# Editing a nanobody against sirohydrochlorin cobaltochelatase

The surface this nanobody covers on bacterial sirohydrochlorin cobaltochelatase combines a helix, a neighbouring strand and nearby loops. All structures and binding changes here come from computer prediction, with nothing measured in the lab.

Target: MKDAMLVMVHGSPRPIANTDMFAVVDVVRERGVYPIVEVGFMECNEPSIPQAIDRCVEQGAQRVIAVPYFLHTGMHVTDDLPNLLDQAQAQYPEVQFLMGDYLGHDPLLADVILERAKQVEA

Starting nanobody: EVQLVESGGGLVQPGGSLRLSCTASGMISSIYTMGWYRQAPGNQRELAATIKSDGSTNYADSVKGRFTISRDKNTVYLQMNSLKPEDTAVYYCHLFAQTERYRFATYWGQGTQVTVSS

Backbone model:
Amino acid sequence: MKDAMLVMVHGSPRPIANTDMFAVVDVVRERGVYPIVEVGFMECNEPSIPQAIDRCVEQGAQRVIAVPYFLHTGMHVTDDLPNLLDQAQAQYPEVQFLMGDYLGHDPLLADVILERAKQVEA
Amino acid sequence: EVQLVESGGGLVQPGGSLRLSCTASGMISSIYTMGWYRQAPGNQRELAATIKSDGSTNYADSVKGRFTISRDKNTVYLQMNSLKPEDTAVYYCHLFAQTERYRFATYWGQGTQVTVSS
Repeated sequence: MKDAMLVMVHGSPRPIANTDMFAVVDVVRERGVYPIVEVGFMECNEPSIPQAIDRCVEQGAQRVIAVPYFLHTGMHVTDDLPNLLDQAQAQYPEVQFLMGDYLGHDPLLADVILERAKQVEA
Repeated sequence: EVQLVESGGGLVQPGGSLRLSCTASGMISSIYTMGWYRQAPGNQRELAATIKSDGSTNYADSVKGRFTISRDKNTVYLQMNSLKPEDTAVYYCHLFAQTERYRFATYWGQGTQVTVSS
């Protein structure tokens, strides 16, 4: 059984805005937890989320574990992203789709915020 | 733990009707989609009918006008009318939902046999 991790990102009309996200995903890929790691964009950039799912399936994924790369909840996290995964399920009935929480719920983010504040106190 | 309990399958003559039901239980926070996929011998599993939380429906072309999906809370129903031999398959309850463990995950029932034969 082969797992794919799908990082779901909003996208930007200014591609350089995605650079830090790709750096984070490269670290995830290097850790080697998942044999397949793909990034999919909602808008503006390629691959789209459906295209990234196609790439996961083409590489032999039987389970796609999707994580929203979002700091805030909203219509994307509650409606748009689940809808895209539900559409993929209809296209790939034999593949299991799971969606994790968005990033704004982790205490590690509080640590990063405090560190950034500390850096400007001196 | 999520559980799907299916019922309503069986043997029916061509032109007949069956009604499938499936009840989802367990630690489910919200349901996004419920419905039915089917698998005939020698074929891959395919969508038959689904219904979303907003009431919108999706039907396979082969069943449109003959099948009607509906939902009451955690139970989904599939009314199957004008059944044909080609509808013979195992029908699997499908759930796409937020649970205690996952923001959204796919769950399947164990399947119920529908056989349309003279």

Numbering is sequential along each chain, without an antibody numbering scheme. Edits are always to the binder, and each mutant is compared with the baseline, the best design so far.

## 1. Y32→S/R103→L

Binder Y32, in CDR1, rests against target P82, N83 and D86 and hydrogen-bonds to N83. R103, in CDR3, pairs backbones with target M99 and touches G100. With these edits, would predicted binding get stronger?

Prediction: No, it stays about the same. Both new residues only graze the target, but binder H94 gains a hydrogen bond to target D86, which may partly compensate. The baseline stands.

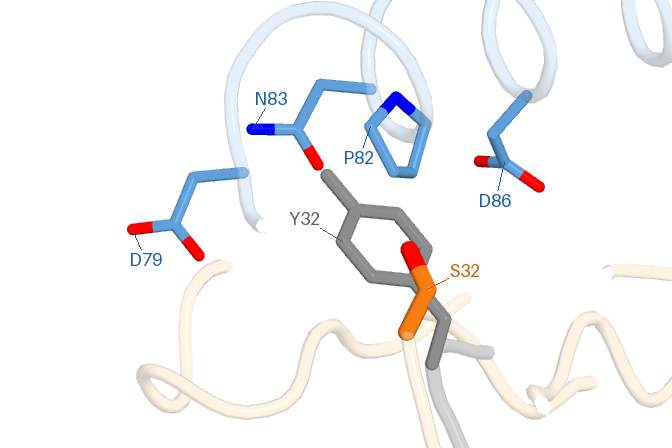
Y32→S near target P82, N83 and D86, with the old side chain gray, the new one orange and the target blue. Dashes in these pictures mark polar contacts in a single prediction; the discussion ignores those that don't recur across predictions.

## 2. Y32→L/F96→V/R103→Q

Binder F96, in CDR3, lies against target P82 and D86, sharing Y32's helix, while R103 contacts target M99. How is predicted binding affected?

Prediction: Very negatively, with no reliable placement of the binder. Since positions 32 and 103 have tolerated other edits, suspicion falls on losing the F96 ring.

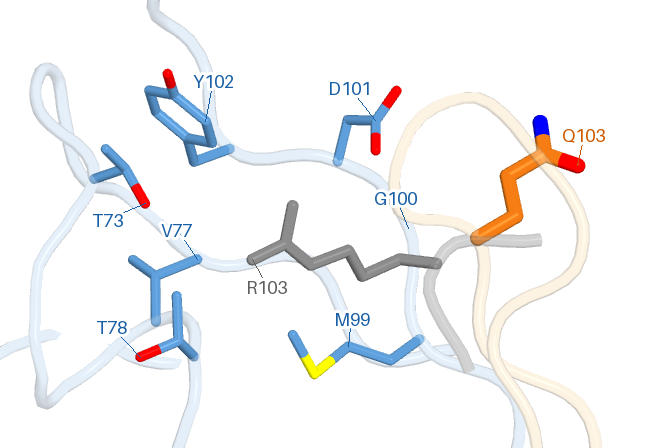
R103→Q, overlaid on the earlier pose, near target M99, G100 and D101.

## 3. T33→V/F104→L

Binder T33, in CDR1, hydrogen-bonds to target D86. F104, in CDR3, sits against target P82 and M99 and pairs backbones with M99. Is a colleague right to expect poorer binding?

Prediction: Yes, far poorer, and the binding arrangement becomes uncertain. Valine lacks threonine's hydroxyl and leucine lacks a flat ring, so either edit could be responsible.

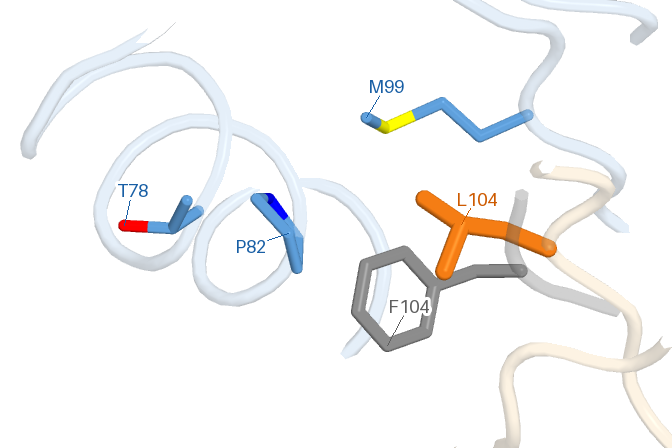
F104→L, overlaid on the earlier pose, near target T78, P82 and M99.

## 4. Y32→R/F96→Y/A105→K

Binder Y32 and F96 meet the target helix around P82, while A105, in CDR3, brushes target F97 and L98. Would this mutant be expected to bind more strongly?

Prediction: No, it weakens greatly and finds no convincing fit. Two charges and a hydroxyl arrive near largely nonpolar groups, possibly a costly place to shed water.

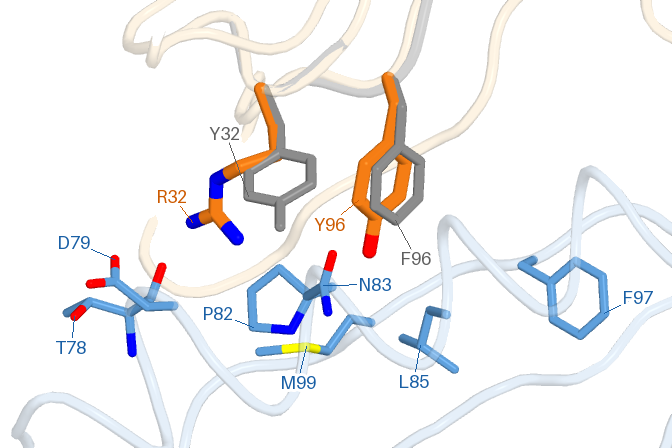
F96→Y and Y32→R, overlaid on the earlier pose, near target P82, N83 and L85.

## 5. T33→V/F104→L/T106→S

Binder T33 contacts target D86, and F104 contacts P82 and M99. T106, in CDR3, hydrogen-bonds to target Q89 and the F97 backbone. What happens to modelled binding?

Prediction: It falls sharply, without a trustworthy pose. The first two edits already do this together, so we learn little about serine.

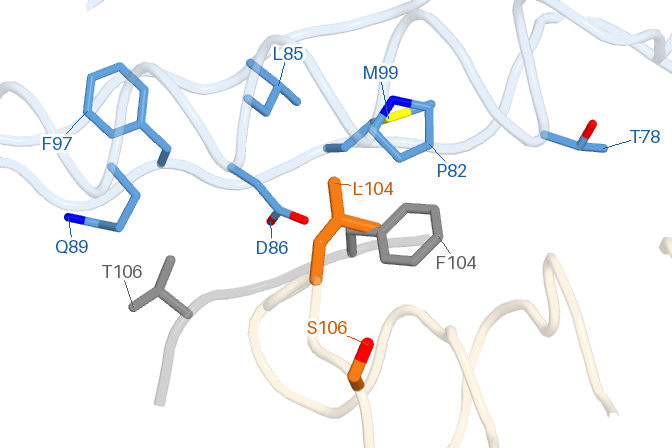
F104→L and T106→S near target P82, Q89, F97 and M99.

## 6. Y32→H/N58→K/R103→K

Binder Y32 contacts the helix at target N83, and R103 the strand at M99. N58, in CDR2, has no consistent partner. Is it true that predicted binding is poorer?

Prediction: No, it is stronger, and this mutant becomes the baseline. H32 keeps the helix packing and a hydrogen bond to target N83. K103 keeps its backbone pairing and reaches target D101, whose negative charge may suit it. K58 just skims target A90. No single edit can take the credit.

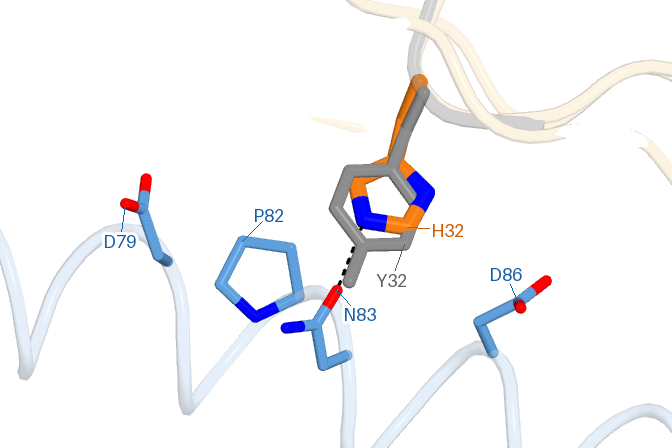
Y32→H near target P82, N83 and D86.

## 7. K52→F/Y102→H/T106→S

Binder K52, in CDR2, hydrogen-bonds to target N83, and binder Y102, in CDR3, leans on target L98. T106 contacts target Q89 and F97. Would these edits strengthen predicted binding?

Prediction: No, it weakens instead. H102 moves to target D101, and S106 hydrogen-bonds to Q89. F52 hardly reaches the helix and cannot replace lysine's hydrogen bond, one plausible cost.

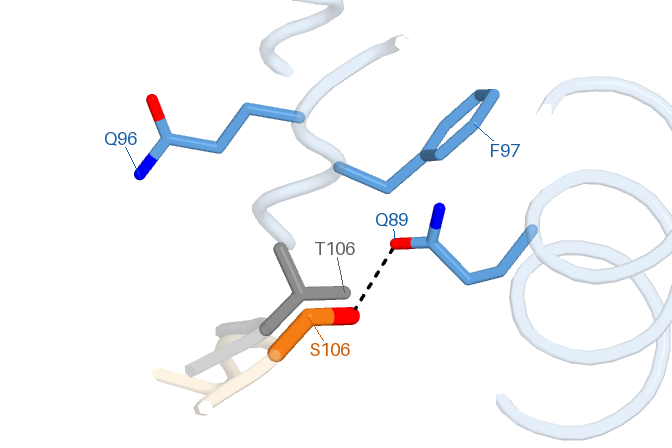
T106→S near target Q89, Q96 and F97.

## 8. T33→K/K52→S/Y102→W

Binder T33 and K52 hydrogen-bond to target D86 and N83, respectively, and binder Y102 touches target L98. How does computed binding respond?

Prediction: Very negatively, leaving the binder's position unresolved. Lysine could attract target D86 but may be too long here, while serine may fall short of N83. Tryptophan's share is unknown.

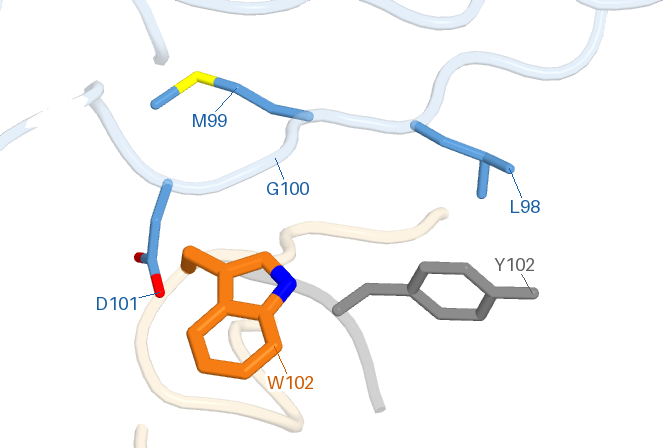
Y102→W, overlaid on the earlier pose, near target L98, M99 and D101.

## 9. F96→L/F104→L/T106→Y

Binder F96 covers target P82, L85 and D86, F104 covers P82 and M99, and T106 meets Q89 and F97. A colleague expects weaker binding: do you agree?

Prediction: Your colleague is right, by a wide margin, and no dependable pose emerges. Both rings against target P82 are gone, and tyrosine may crowd the strand.

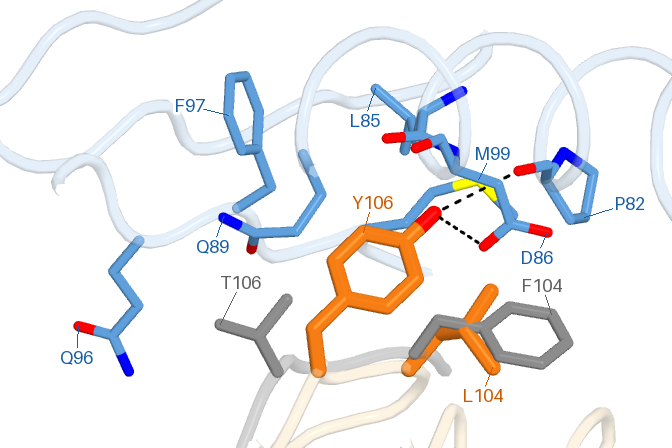
T106→Y and F104→L near target P82, Q89, F97 and M99.

## 10. F104→W

Binder F104 lies across target P82 and M99. If the binder carried tryptophan here, would predicted binding get stronger?

Prediction: No, it gets much weaker. W104 keeps those contacts, but binder F96 loses target D86 and K103 loses D101. The larger ring may unsettle its neighbours, though the contacts hardly explain so large a drop.

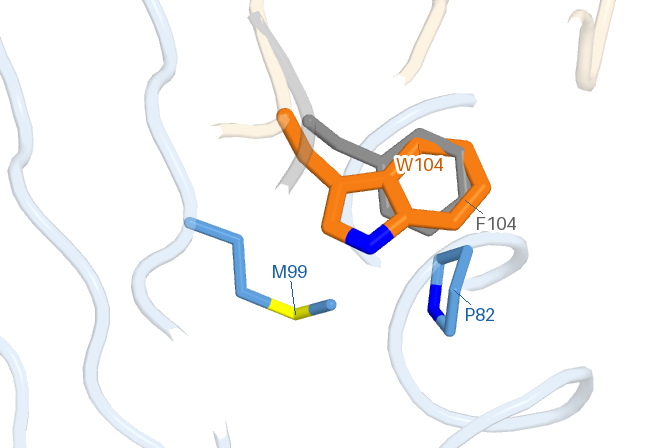
F104→W near target P82 and M99.

## 11. F104→V

The same binder ring, touching target P82 and M99, now becomes a small branched side chain. How is modelled binding affected?

Prediction: Very negatively. V104 still pairs backbones with target M99 but no longer reaches P82. Taken with the tryptophan result, this suggests a space closely matched to phenylalanine.

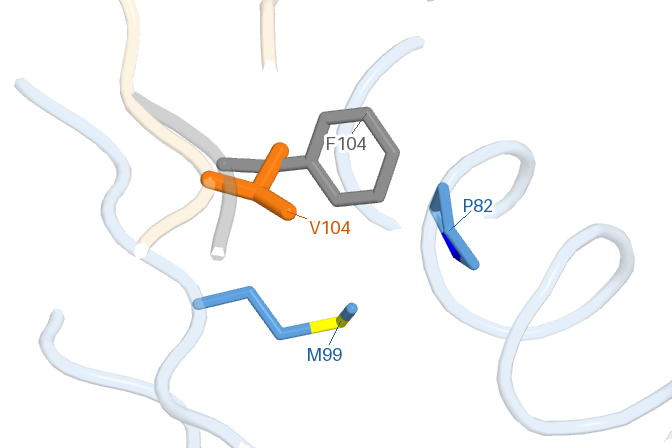
F104→V near target P82 and M99.

## 12. T106→S

Binder T106 presses against target Q89 and hydrogen-bonds to the F97 backbone. Is it true that removing its methyl group weakens predicted binding?

Prediction: No, binding strengthens, and this is the new baseline. S106 hydrogen-bonds to target Q89 and keeps the backbone pairing with F97. Binder Y102 also now sits against target T73, V77, T78 and Y102, so the smaller residue may let CDR3 settle differently. The loss in mutant 7 therefore probably comes from its other edits.

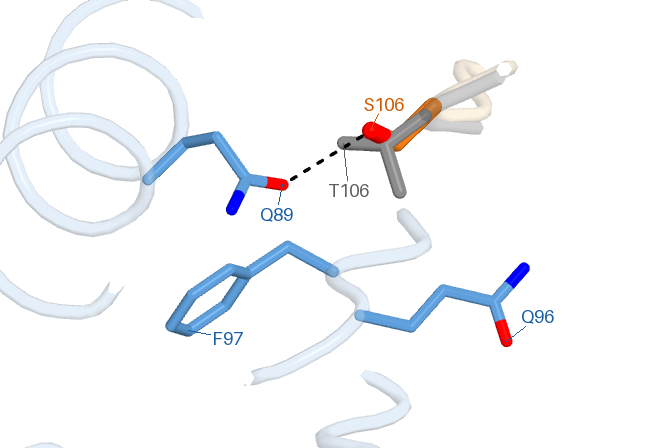
T106→S near target Q89, Q96 and F97.

## 13. Y102→H/F104→L/S106→N

Binder Y102 contacts target T73, V77, T78 and Y102. F104 spans target P82 and M99, and S106 bonds to Q89 and F97. Would this mutant be expected to bind more tightly?

Prediction: No, it binds more weakly. L104 retains its partners, and N106 still bonds to target Q89 and F97. H102 leaves its patch to hydrogen-bond with target D101, perhaps a poor trade for nonpolar packing.

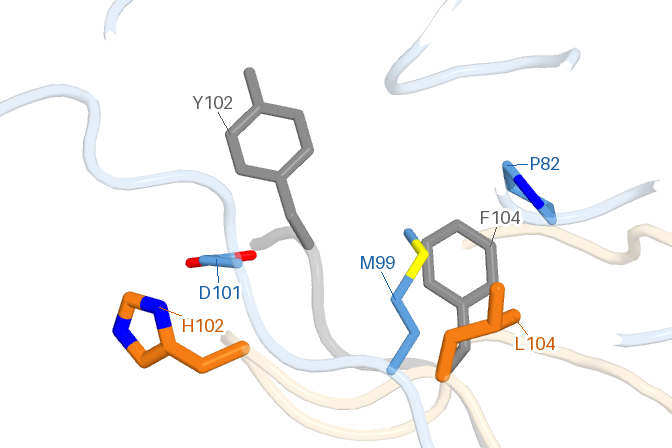
Y102→H and F104→L near target P82, M99 and D101, with the old binder overlaid on the new pose.

## 14. Y102→F/A105→L

Binder Y102 occupies the patch around target V77, while A105 scarcely touches target F97 and L98. What is the effect on predicted binding?

Prediction: It is positive, and both edits join the baseline. F102 keeps tyrosine's partners, and L105 packs against target L98, plausibly burying more hydrophobic surface. Framework residues Y37 and R45 gain contacts with target Q89 and E94. S106 loses its hydrogen bonds, so these seem dispensable here.

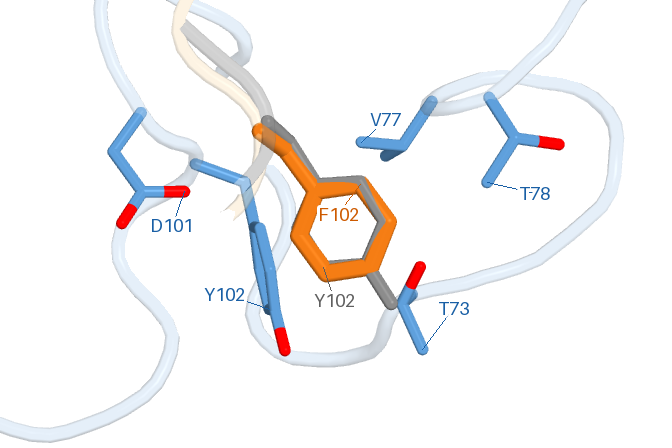
Y102→F near target T73, V77, T78 and Y102.

## 15. S29→Y/T33→S/F102→Y

Binder S29, in CDR1, has no regular partner. T33 both touches and hydrogen-bonds to target D86, and F102 sits by target V77. Is a colleague right to expect poorer binding?

Prediction: Yes, it is poorer. Y29 finds no lasting contact, and binder Y102 keeps the patch. S33 retains the hydrogen bond but loses the packing, hinting that threonine's methyl matters.

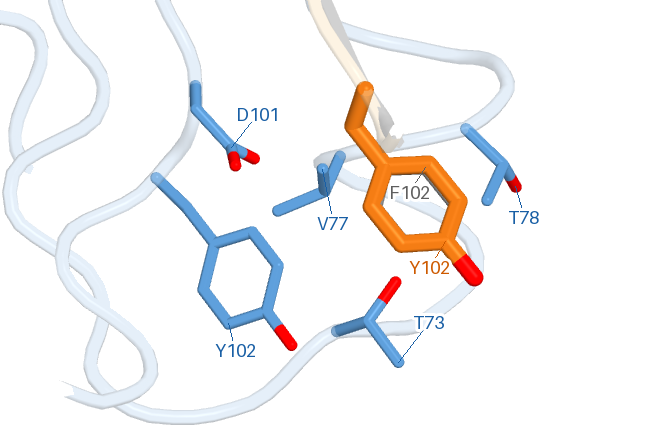
F102→Y near target T73, V77, T78, D101 and Y102.

## 16. F102→Y

Binder F102 nestles against target T73, V77, T78 and Y102. Would restoring the hydroxyl alone strengthen computed binding?

Prediction: No, it stays about the same, with the same partners, and the baseline keeps phenylalanine. This points to A105→L for the gain in mutant 14, and to the CDR1 edits for the loss in mutant 15.

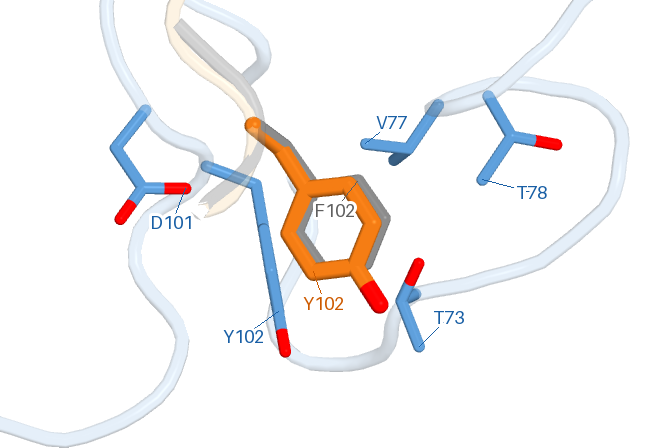
F102→Y near target T73, V77, T78 and Y102.

## 17. T33→S/F96→A/F102→Y

Binder T33 holds target D86, F96 rests on target P82 and L85, and F102 lies by target V77. How does predicted binding change?

Prediction: It drops steeply, and the binder cannot be placed with confidence. The other two edits leave the pose intact in mutant 15, so a gap left by F96→A is the likeliest cause.

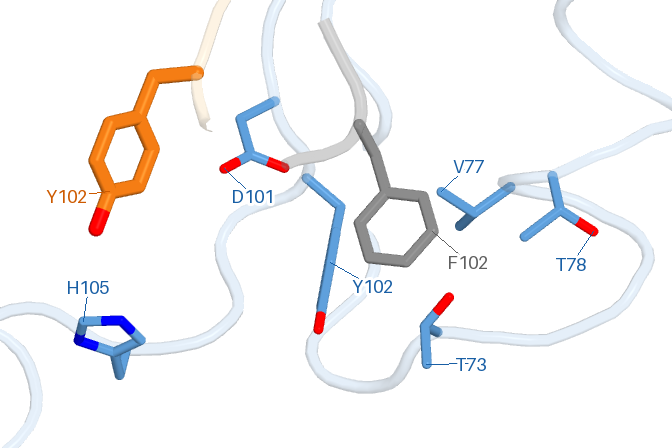
F102→Y, overlaid on the earlier pose, near target V77, T78 and Y102.

## 18. K58→A/H94→L

Binder K58 grazes target A90, and H94, in CDR3, lies against target Q89. Is it true that this mutant is predicted to bind more poorly?

Prediction: Yes, much more poorly, with no credible docking arrangement. Leucine may suit the glutamine amide less well than histidine does, but the lost lysine could matter too.

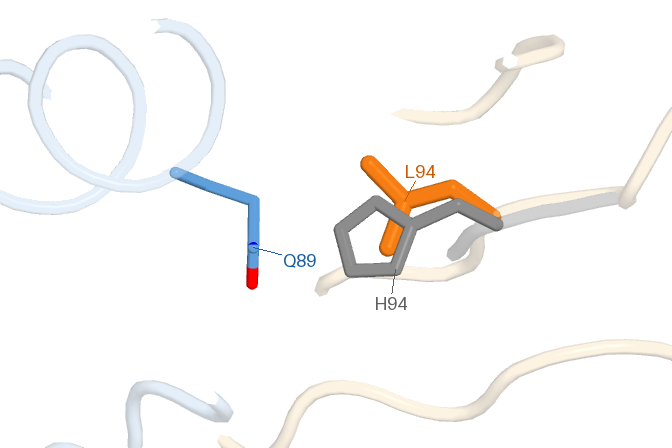
H94→L near target Q89.

## 19. Q98→A/F102→Y/L105→A

Binder Q98, in CDR3, makes no sustained target contact. F102 sits by target V77, and L105 against target L98. Would predicted binding get stronger?

Prediction: No, it weakens greatly. A105 only brushes the strand, and binder Y102 leaves its patch for target L98. F102→Y alone is neutral, so the lost leucine packing probably contributes. A98 still has no steady partner, but may alter the loop's shape.

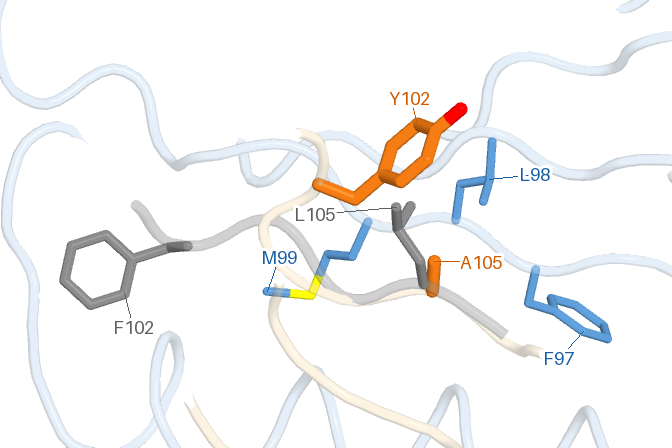
F102→Y and L105→A near target F97, L98 and M99, with the old binder overlaid on the new pose.

## What this target wants from a binder

The best design is mutant 14, carrying Y32→H/N58→K/Y102→F/R103→K/A105→L/T106→S. It is predicted to bind far better than the start, with a confidently modelled interface.

Final nanobody: EVQLVESGGGLVQPGGSLRLSCTASGMISSIHTMGWYRQAPGNQRELAATIKSDGSTKYADSVKGRFTISRDKNTVYLQMNSLKPEDTAVYYCHLFAQTERFKFLSYWGQGTQVTVSS

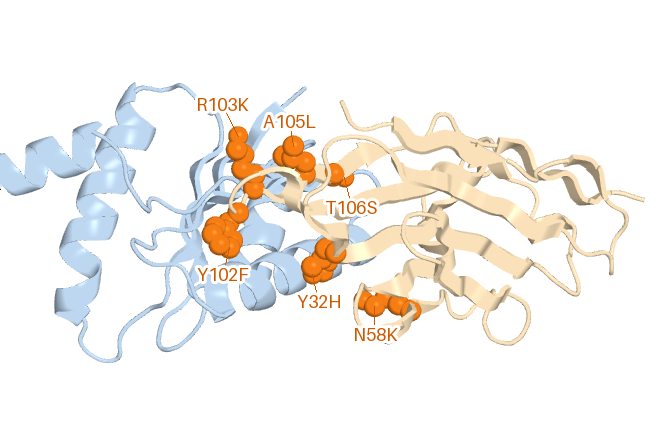
The final complex, with the target pale blue, the binder pale orange and side chains that differ from the start as orange spheres.

The predictions favor a hydrophobic core on the binder: F104 against target P82 and M99, F96 against P82 and L85, and L105 against L98. Binder position 102 suits phenylalanine or tyrosine, seated against target T73, V77, T78 and Y102. Evidence is clearest at position 104, where tryptophan and valine each sharply weaken predicted binding. Position 96 is only tested alongside other edits, but every replacement comes with a large loss.

Around that core, the predictions favor polar partners for the helix: binder H32 and K52 for target N83, T33 for D86, and H94 for Q89, although none is tested alone. Binder R101 and K103 offer positive charge to target D101, and framework Y37 and R45 cover the region from target Q89 to E94. At binder position 106, small serine is preferred to threonine.

The predictions argue against resizing the two central phenylalanines, stripping the helix's polar partners, or trading nonpolar packing for an extra hydrogen bond.